Designing an antibody Fv against translation initiation factor IF-1

This site on translation initiation factor IF-1 mixes charged side chains with exposed aromatic and aliphatic ones. A binder has to cover the greasy surfaces while compensating any polar groups it takes out of water.

Target sequence: MAKEELLEFPGTVSELLPNATFRVKLENDHEIIAHTAGKMRKNRIRVLAGDKVLVEMTPYDLTKGRITYRFK

Starting antibody: VH: QVQLVQSGAEVKKPGSSVKVSCKASGYTFSKYVMSWVRQAPGQGLEYLGYISPILGITNYNEKFKGRVTITADKSTSTAYMELSSLRSEDTAVYYCARFPVSYRSAGQEVVWGQGTMVTVSS VL: DVVMTQSPLSLPVTLGQPASISCRSSQSLELYDGLNVLNWFQQRPGQSPRRLIYKGSNRASGVPDRFSGSGSGTDFTLKISRVEAEDVGVYYCMQNLYWPYTFGQGTKLEIK

Folding the sequences together gives this model.
């Protein structure tokens, strides 16, 4: 269903934005606005500009996403 | 049923290029990532890259130093992989595969094409 | 690149006996919820690969329950509880957390 259509791509956080959101730059310079996934907040994982991340998206809104992982 | 059908075997000379096609059926092509993986004779598997047709996002293994180009034609549900400046070590079977790239969709069925043998010889 | 190291590379097994294949990654594949981004594939002679296990231990649809995956972090194991003739082939572990995605070298399973 909806989860089977989820997409996930690596990206780089370019900017911290208000309300705990982040601008993330994907491959080919596509940019999205993302928030951290609940499991990251639960584990108190901070995201900073320049961080390499994974971003989960749907094919139904190509401007928004969820940060699901921060690479070390 | 999901099916990926690849173009036929190719014999190429060093320095030339090859473009392998992968026609998809049985699912909404644009919504899923298409990956390319190769296997040299008697060797293991090596990931080349992928494309998300709906986003137009590609990602390439830097090992190939810009020699690989992956494209998709949504109107024909066909993905393509082009490898340029061919060398003898590029001799391999090239596979397309529908691979999940999202953790939450990791249970998505993985489907492979039948493979395309590309032989590079002088 | 994350290096995936399998052992053994060749695994002769008597029909009906168990088999075990080890895979070690150079980086932890564990996510914040304890699940691991690790797959196992089987490639029978002359065929395309097929996925057996995803997320370290989840069996893919249509895969017999004699196949099981275990392990976490950097160390993973594929087990076949009772090897059958159709299990002959090469087995690969694969990580898809860090780009580029990488496979182990493969383990060739043969009936002796």
């Amino acid at each position: 269903m909806a989860k089977e259509e989820l997409l996930e791509f690596p990206g780089t956080v370019s900017e911290l934005l208000p309300n705990a959101t982040f601008r993330v730059k994907l491959e080919n310079d596509h940019e999205i606005i993302a928030h951290t996934a609940g499991k990251m907040r639960k584990n108190r994982i901070r995201v900073l500009a320049g961080d390499k991340v994974l971003v989960e998206m749907t094919p139904y809104d190509l401007t928004k996403g969820r940060i699901t992982y921060r690479f070390k | 049923q999901v099916q990926l059908v690849q173009s036929g075997a190719e014999v190429k000379k060093p320095g030339s290029s090859v473009k392998v096609s992968c026609k998809a059926s049985g699912y909404t092509f644009s919504k899923y990532v298409m990956s390319w993986v190769r296997q040299a004779p008697g060797q293991g598997l090596e990931y080349l890259g992928y494309i998300s047709p709906i986003l137009g996002i590609t990602n390439y293994n830097e090992k190939f130093k810009g020699r690989v180009t992956i494209t998709a034609d949504k109107s024909t549900s066909t993905a393509y992989m082009e490898l340029s400046s061919l060398r003898s070590e590029d001799t391999a079977v090239y596979y397309c595969a529908r691979f999940p790239v999202s953790y939450r969709s990791a249970g998505q069925e993985v489907v492979w094409g039948q493979g395309t043998m590309v032989t590079v010889s002088s | 690149d994350v290096v995936m190291t399998q052992s053994p590379l060749s695994l002769p097994v008597t029909l009906g006996q168990p088999a075990s294949i080890s895979c070690r990654s150079s980086q932890s594949l564990e996510l914040y919820d304890g699940l691991n981004v690790l797959n196992w594939f089987q490639q029978r002679p002359g065929q395309s690969p097929r996925r057996l296990i995803y997320k370290g231990s989840n069996r893919a649809s249509g895969v017999p329950d004699r196949f099981s995956g275990s392990g976490s972090g950097t160390d993973f194991t594929l087990k076949i509880s009772r090897v059958e003739a159709e299990d002959v082939g090469v087995y690969y572990c694969m990580q898809n957390l860090y780009w580029p995605y990488t496979f182990g070298q493969g383990t060739k399973l043969e009936i002796k």

Nothing here is measured: the structures and outcomes all come from computation. H: and L: mark the antibody's heavy and light chains, target residues have no prefix, and numbering is sequential along each chain. Each round modifies the baseline, the best design so far.

1. What does H:Y50F + H:V101D + L:Y32L do? H:Tyr50 rests on Phe9 and H:Val101 grazes Glu8, while L:Tyr32 contacts Met40, Ile45 and Tyr69 and hydrogen-bonds to the Arg70 backbone. Prediction: It ranks far worse. The antibody cannot be placed reliably, so contacts cannot identify the cause.

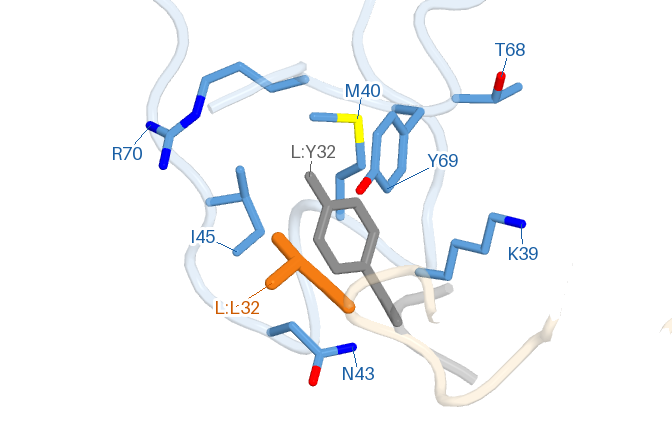
L:Y32L, overlaid on the earlier pose near Met40, Ile45 and Tyr69, with the old side chain gray, the new one orange and target residues blue. Only one of the repeated predictions is pictured each time, with dashes for its possible hydrogen bonds; the text counts only contacts that most of the models share.

2. What about H:S102A + H:S105N, where the first serine touches Leu6 and Glu8 and the second Glu4? Prediction: The pair comes out ahead and becomes the baseline. H:Ala102 lies against Leu6 and Leu7, and H:Asn105 hydrogen-bonds to the backbone of Lys3, Glu4 and Leu6. A methyl probably suits the leucines and an amide the exposed backbone, though either could supply the gain.

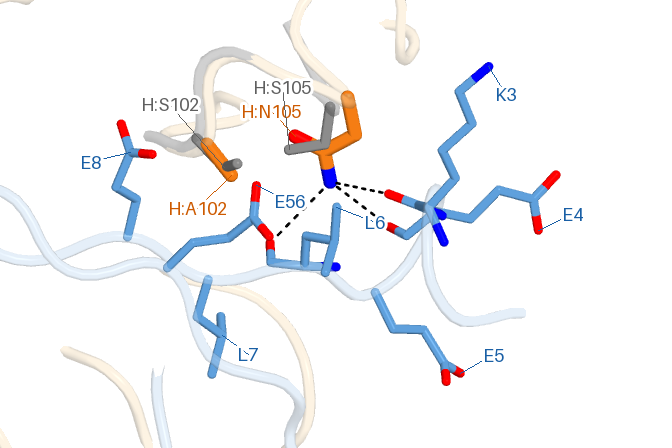
H:S102A + H:S105N beside target residues Lys3 through Glu8.

3. How does L:D33E + L:Y98H fare, given that L:Asp33 forms a salt bridge with Lys39 and L:Tyr98 leans on Phe71? Prediction: It is strongly harmful. The longer acid finds no steady partner, and histidine only brushes Tyr69 and Phe71. L:Tyr32 also loses its Arg70 bond, suggesting a wider disturbance.

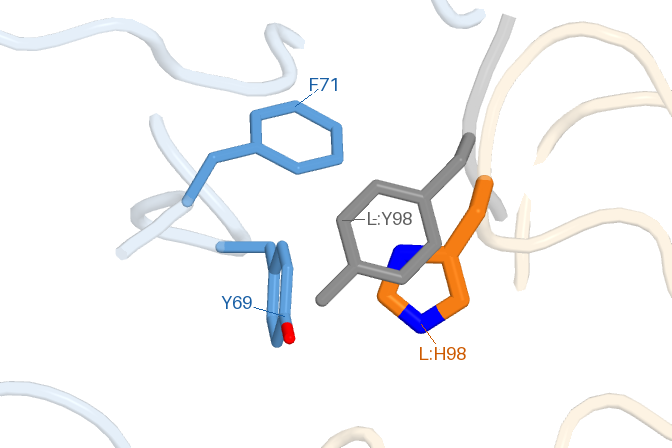
L:Y98H with target Tyr69 and Phe71.

4. What follows from H:S52T + H:L55V? Both original residues contact Phe9, and H:Leu55 also reaches His30, Met57 and Leu62. Prediction: The design comes out far behind. Threonine adds Leu7, but the shorter valine misses His30 and Met57, and H:Val33 and H:Tyr50 leave Phe9. Packing around that ring seems to loosen.

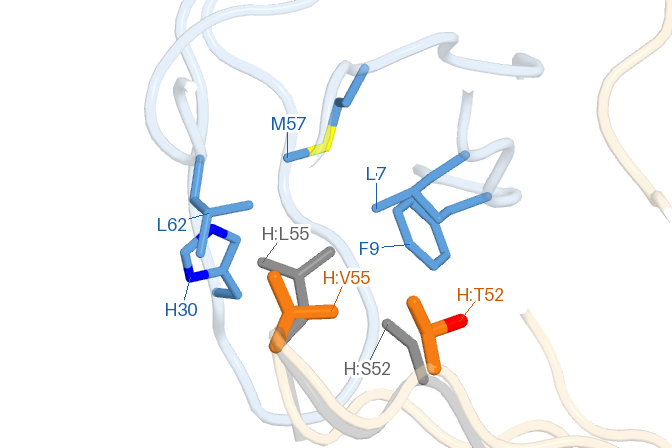
H:S52T + H:L55V near target Phe9, His30 and Met57.

5. And H:L55M + L:Y32L + L:L97S? These replace the leucine beside Phe9, the tyrosine bonded to Arg70, and a leucine against Tyr69 and Phe71. Prediction: The set ranks far worse, with no dependable binding geometry. Altering both hydrophobic patches at once may be responsible.

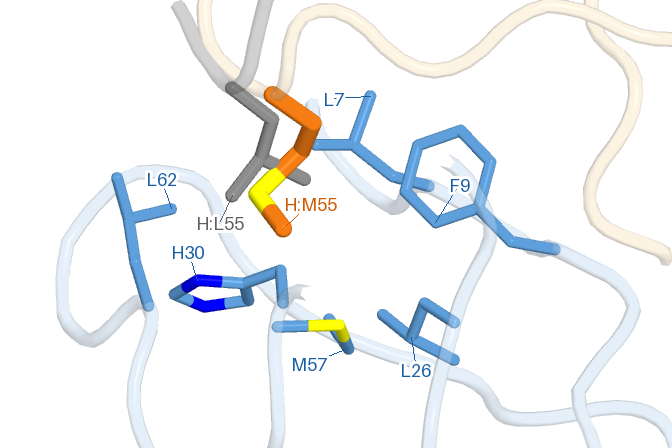
H:L55M among target Phe9, His30, Met57 and Leu62.

6. What happens when H:S52V + H:L55W enlarges two residues that touch Phe9? Prediction: The substitutions are very harmful. No reliable complex emerges, so crowding is only a guess.

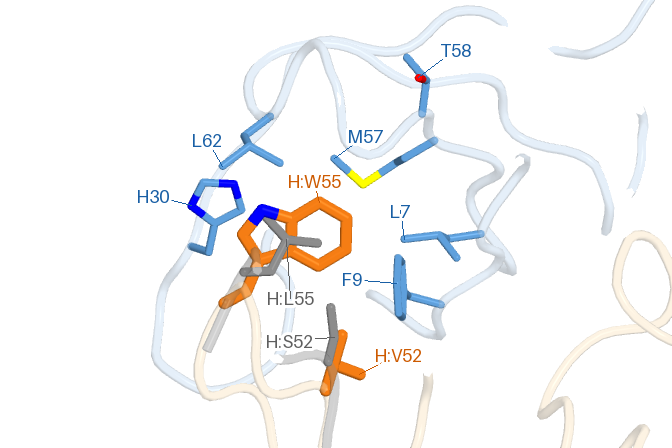
H:S52V + H:L55W around target Phe9, Met57 and Leu62.

7. How does H:N105L compare, replacing the amide bonded to the backbone of Lys3, Glu4 and Leu6? Prediction: It falls far behind. Leucine touches Leu6, but its side chain cannot hydrogen-bond. Since the two residues are similar in size, this single substitution points to the amide's chemistry.

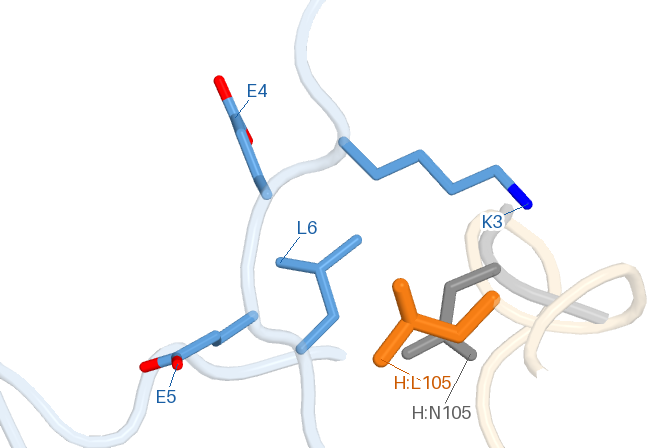
H:N105L alongside target Lys3, Glu4 and Leu6.

8. What does H:K31T change, where lysine contacts Pro59 and hydrogen-bonds to Tyr60? Prediction: It ranks better and is carried forward. Threonine keeps Pro59 and trades Tyr60 for packing and a hydrogen bond with Glu5. A short side chain may cost less to hold still than a flexible lysine.

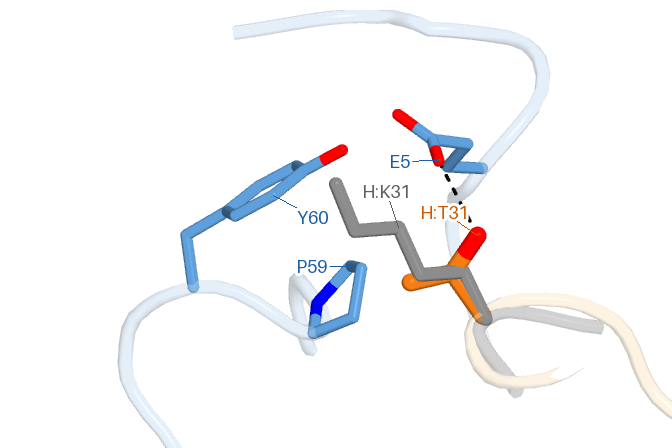
H:K31T with target Glu5, Pro59 and Tyr60.

9. What of H:T31K + H:A102N, replacing threonine at Glu5 and Pro59 and alanine at Leu6 and Leu7? Prediction: Together they rank far worse. Lysine pairs with Glu5 and bonds to Tyr60, and asparagine bonds to the Leu6 backbone, while H:Val101 loses Leu7. The contacts do not readily explain so large a drop.

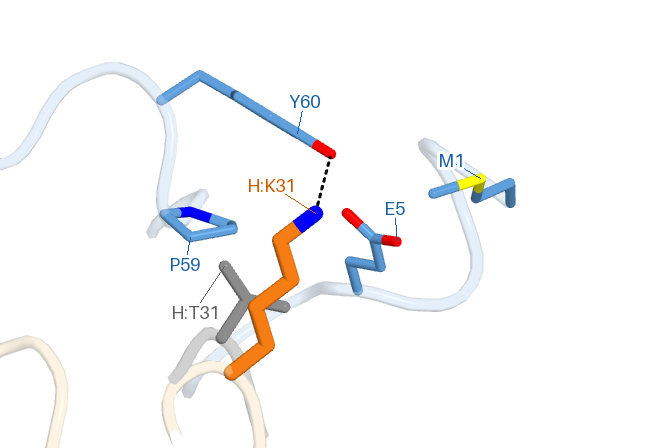
H:T31K near target Glu5, Pro59 and Tyr60.

10. What does H:S52V do alone, at the serine touching Phe9? Prediction: This substitution is strongly harmful. Valine contacts Leu7 instead, and H:Thr31 and H:Tyr32 both lose Glu5. A branch close to the backbone may fit poorly here and displace the neighboring loop.

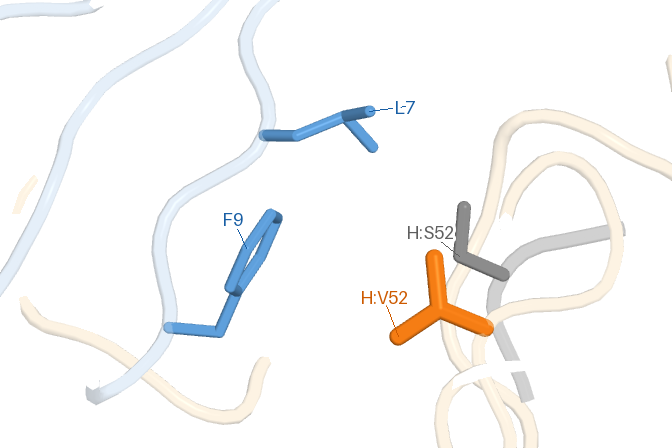
H:S52V beside target Leu7 and Phe9.

11. Where does H:Y50H + H:T58N land, with H:Tyr50 against Phe9 and H:Thr58 just reaching Glu27? Prediction: It comes out far behind. Histidine scarcely meets Phe9, H:Val33 loses that ring, and asparagine only skims Glu27 and Asn28. Poorer burial of Phe9 is a plausible cause.

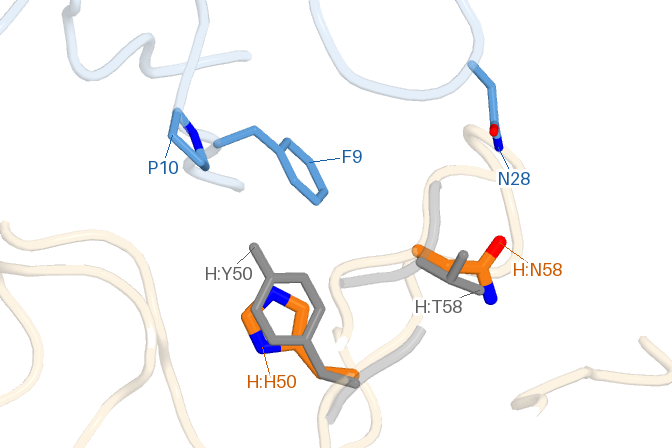
H:Y50H + H:T58N with target Phe9, Pro10 and Asn28.

12. How does H:A102R + L:Y32E perform? The alanine touches Leu6 and Leu7, and the tyrosine Met40, Ile45, Tyr69 and Arg70. Prediction: The variant ranks far worse and has no trustworthy placement. Both substitutions put charge where hydrophobic contacts lie, which is probably costly.

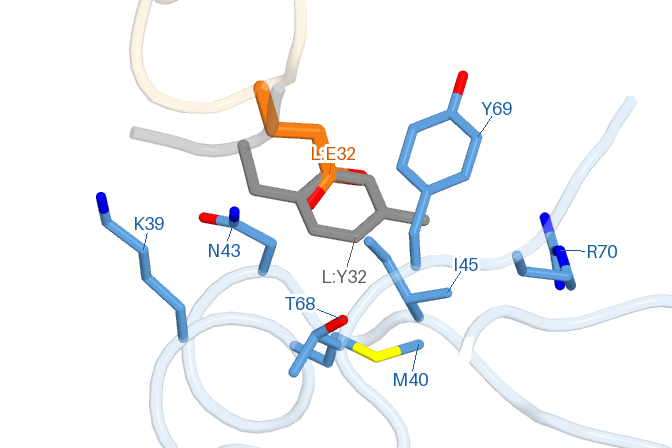
L:Y32E near target Met40, Ile45 and Tyr69.

13. What comes of H:T31Y + L:Y32L, exchanging the residues bonded to Glu5 and the Arg70 backbone? Prediction: The pair ranks worse. H:Tyr31 lies against Glu5, Pro59 and Tyr60, while L:Leu32 contacts Met40 and Asn43 but misses Ile45 and Tyr69. Both hydrogen bonds disappear, and the new packing apparently fails to compensate.

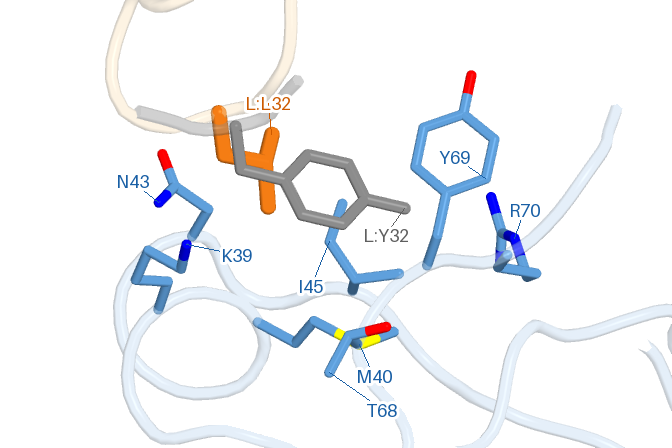
L:Y32L with target Met40, Asn43, Ile45 and Tyr69.

14. What about H:V101S + H:Y103H + L:W99E? The valine touches Leu7, the tyrosine grazes Glu8, and the tryptophan has no steady target partner. Prediction: The combination is helpful and becomes the baseline. H:Ser101 keeps Leu7 and bonds to Glu8, backbone to backbone. H:His103 hydrogen-bonds to Glu8 and touches Leu54, L:Glu99 meets Pro10, and L:Tyr98 gains a bond to Tyr69. Smaller polar residues may let the loops settle against this strand, but no single substitution can be credited.

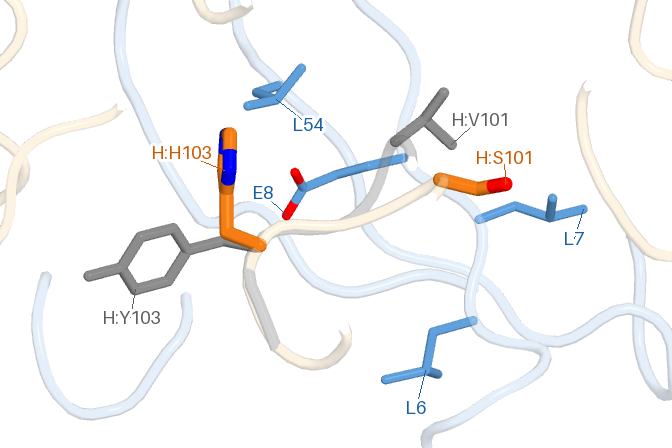
H:V101S + H:Y103H beside target Leu7, Glu8 and Leu54.

15. How does H:A102L + L:Y32F + L:E99W turn out? The alanine contacts Leu6 through Glu8, the tyrosine bonds to Arg70, and the glutamate touches Pro10. Prediction: It ends up far behind. H:Leu102 engages only Glu8, and tryptophan loses Pro10. Phenylalanine keeps Met40, Ile45 and Tyr69 and adds Lys39 and Asn43, but lacks the hydroxyl for Arg70. Any of these losses could matter.

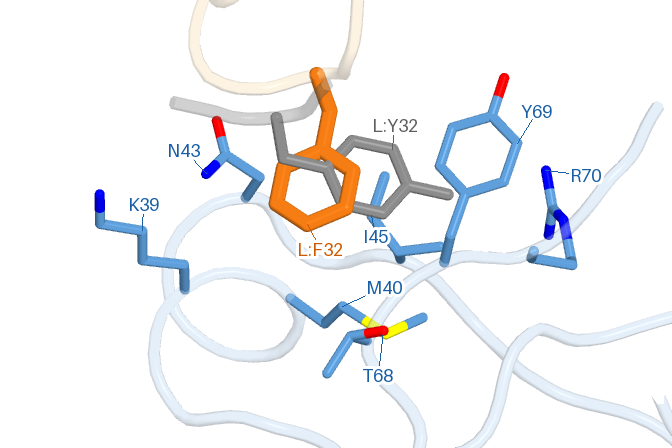
L:Y32F among target Met40, Ile45, Tyr69 and Arg70.

16. What does H:S52R + L:Y32D bring, replacing the serine at Phe9 and the tyrosine spanning Met40, Ile45, Tyr69 and Arg70? Prediction: The design ranks worse. Arginine keeps Phe9 and bonds to the Glu8 backbone, while aspartate retains only Ile45 and Tyr69. Losing Met40 and the Arg70 bond may outweigh any gain.

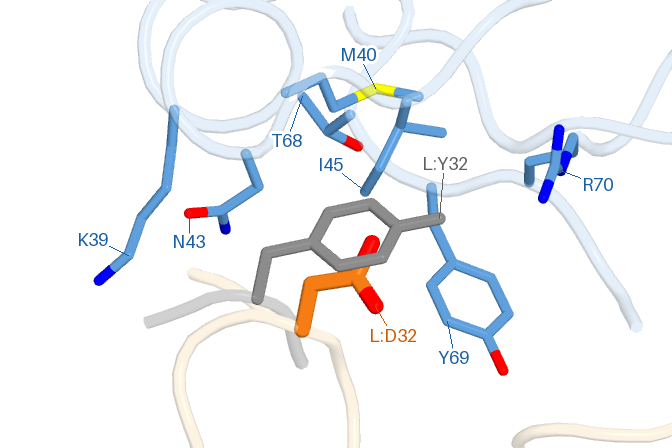
L:Y32D near target Met40, Ile45, Tyr69 and Arg70.

The best design overall is the baseline from round 14, which ranks far better than the start and has a confidently modelled interface. It carries H:K31T + H:V101S + H:S102A + H:Y103H + H:S105N + L:W99E.

Final antibody: VH: QVQLVQSGAEVKKPGSSVKVSCKASGYTFSTYVMSWVRQAPGQGLEYLGYISPILGITNYNEKFKGRVTITADKSTSTAYMELSSLRSEDTAVYYCARFPSAHRNAGQEVVWGQGTMVTVSS VL: DVVMTQSPLSLPVTLGQPASISCRSSQSLELYDGLNVLNWFQQRPGQSPRRLIYKGSNRASGVPDRFSGSGSGTDFTLKISRVEAEDVGVYYCMQNLYEPYTFGQGTKLEIK

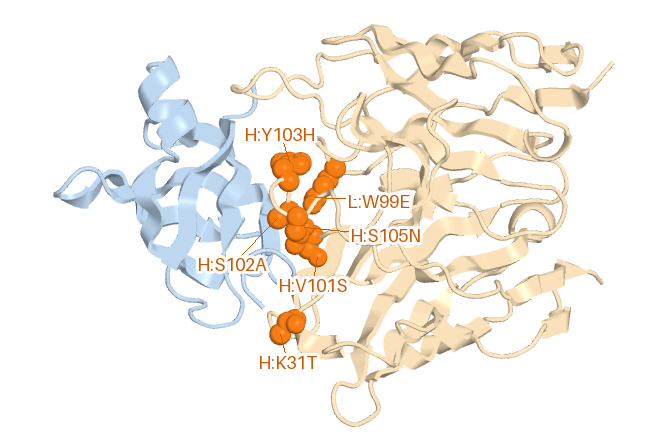
The final complex, with the target pale blue, the antibody pale orange and side chains that differ from the start as orange spheres.

What does this target want from a binder? Along Lys3 through Glu8, the predictions favor compact hydrogen-bonding residues, most clearly H:Asn105 and H:Thr31, each tested by a single substitution. H:Ser101, H:His103, the small nonpolar H:Ala102 and L:Glu99 by Pro10 are supported only in combinations.

Around Phe9, they favor hydrophobic cover from H:Val33, H:Tyr50, H:Leu55 and H:Ile57, with the unbranched H:Ser52 alongside. At Met40, Ile45, Tyr69 and Phe71, they favor keeping L:Leu97, L:Tyr98 and L:Tyr32, which supplies both a ring and a hydroxyl. Every design replacing L:Tyr32 ranks lower, although each carries other substitutions too.

The predictions argue against removing the amide of H:Asn105 or branching H:Ser52 near its backbone and, less certainly, against enlarging H:Ala102, uncovering Phe9 or putting charge on the patch around Ile45.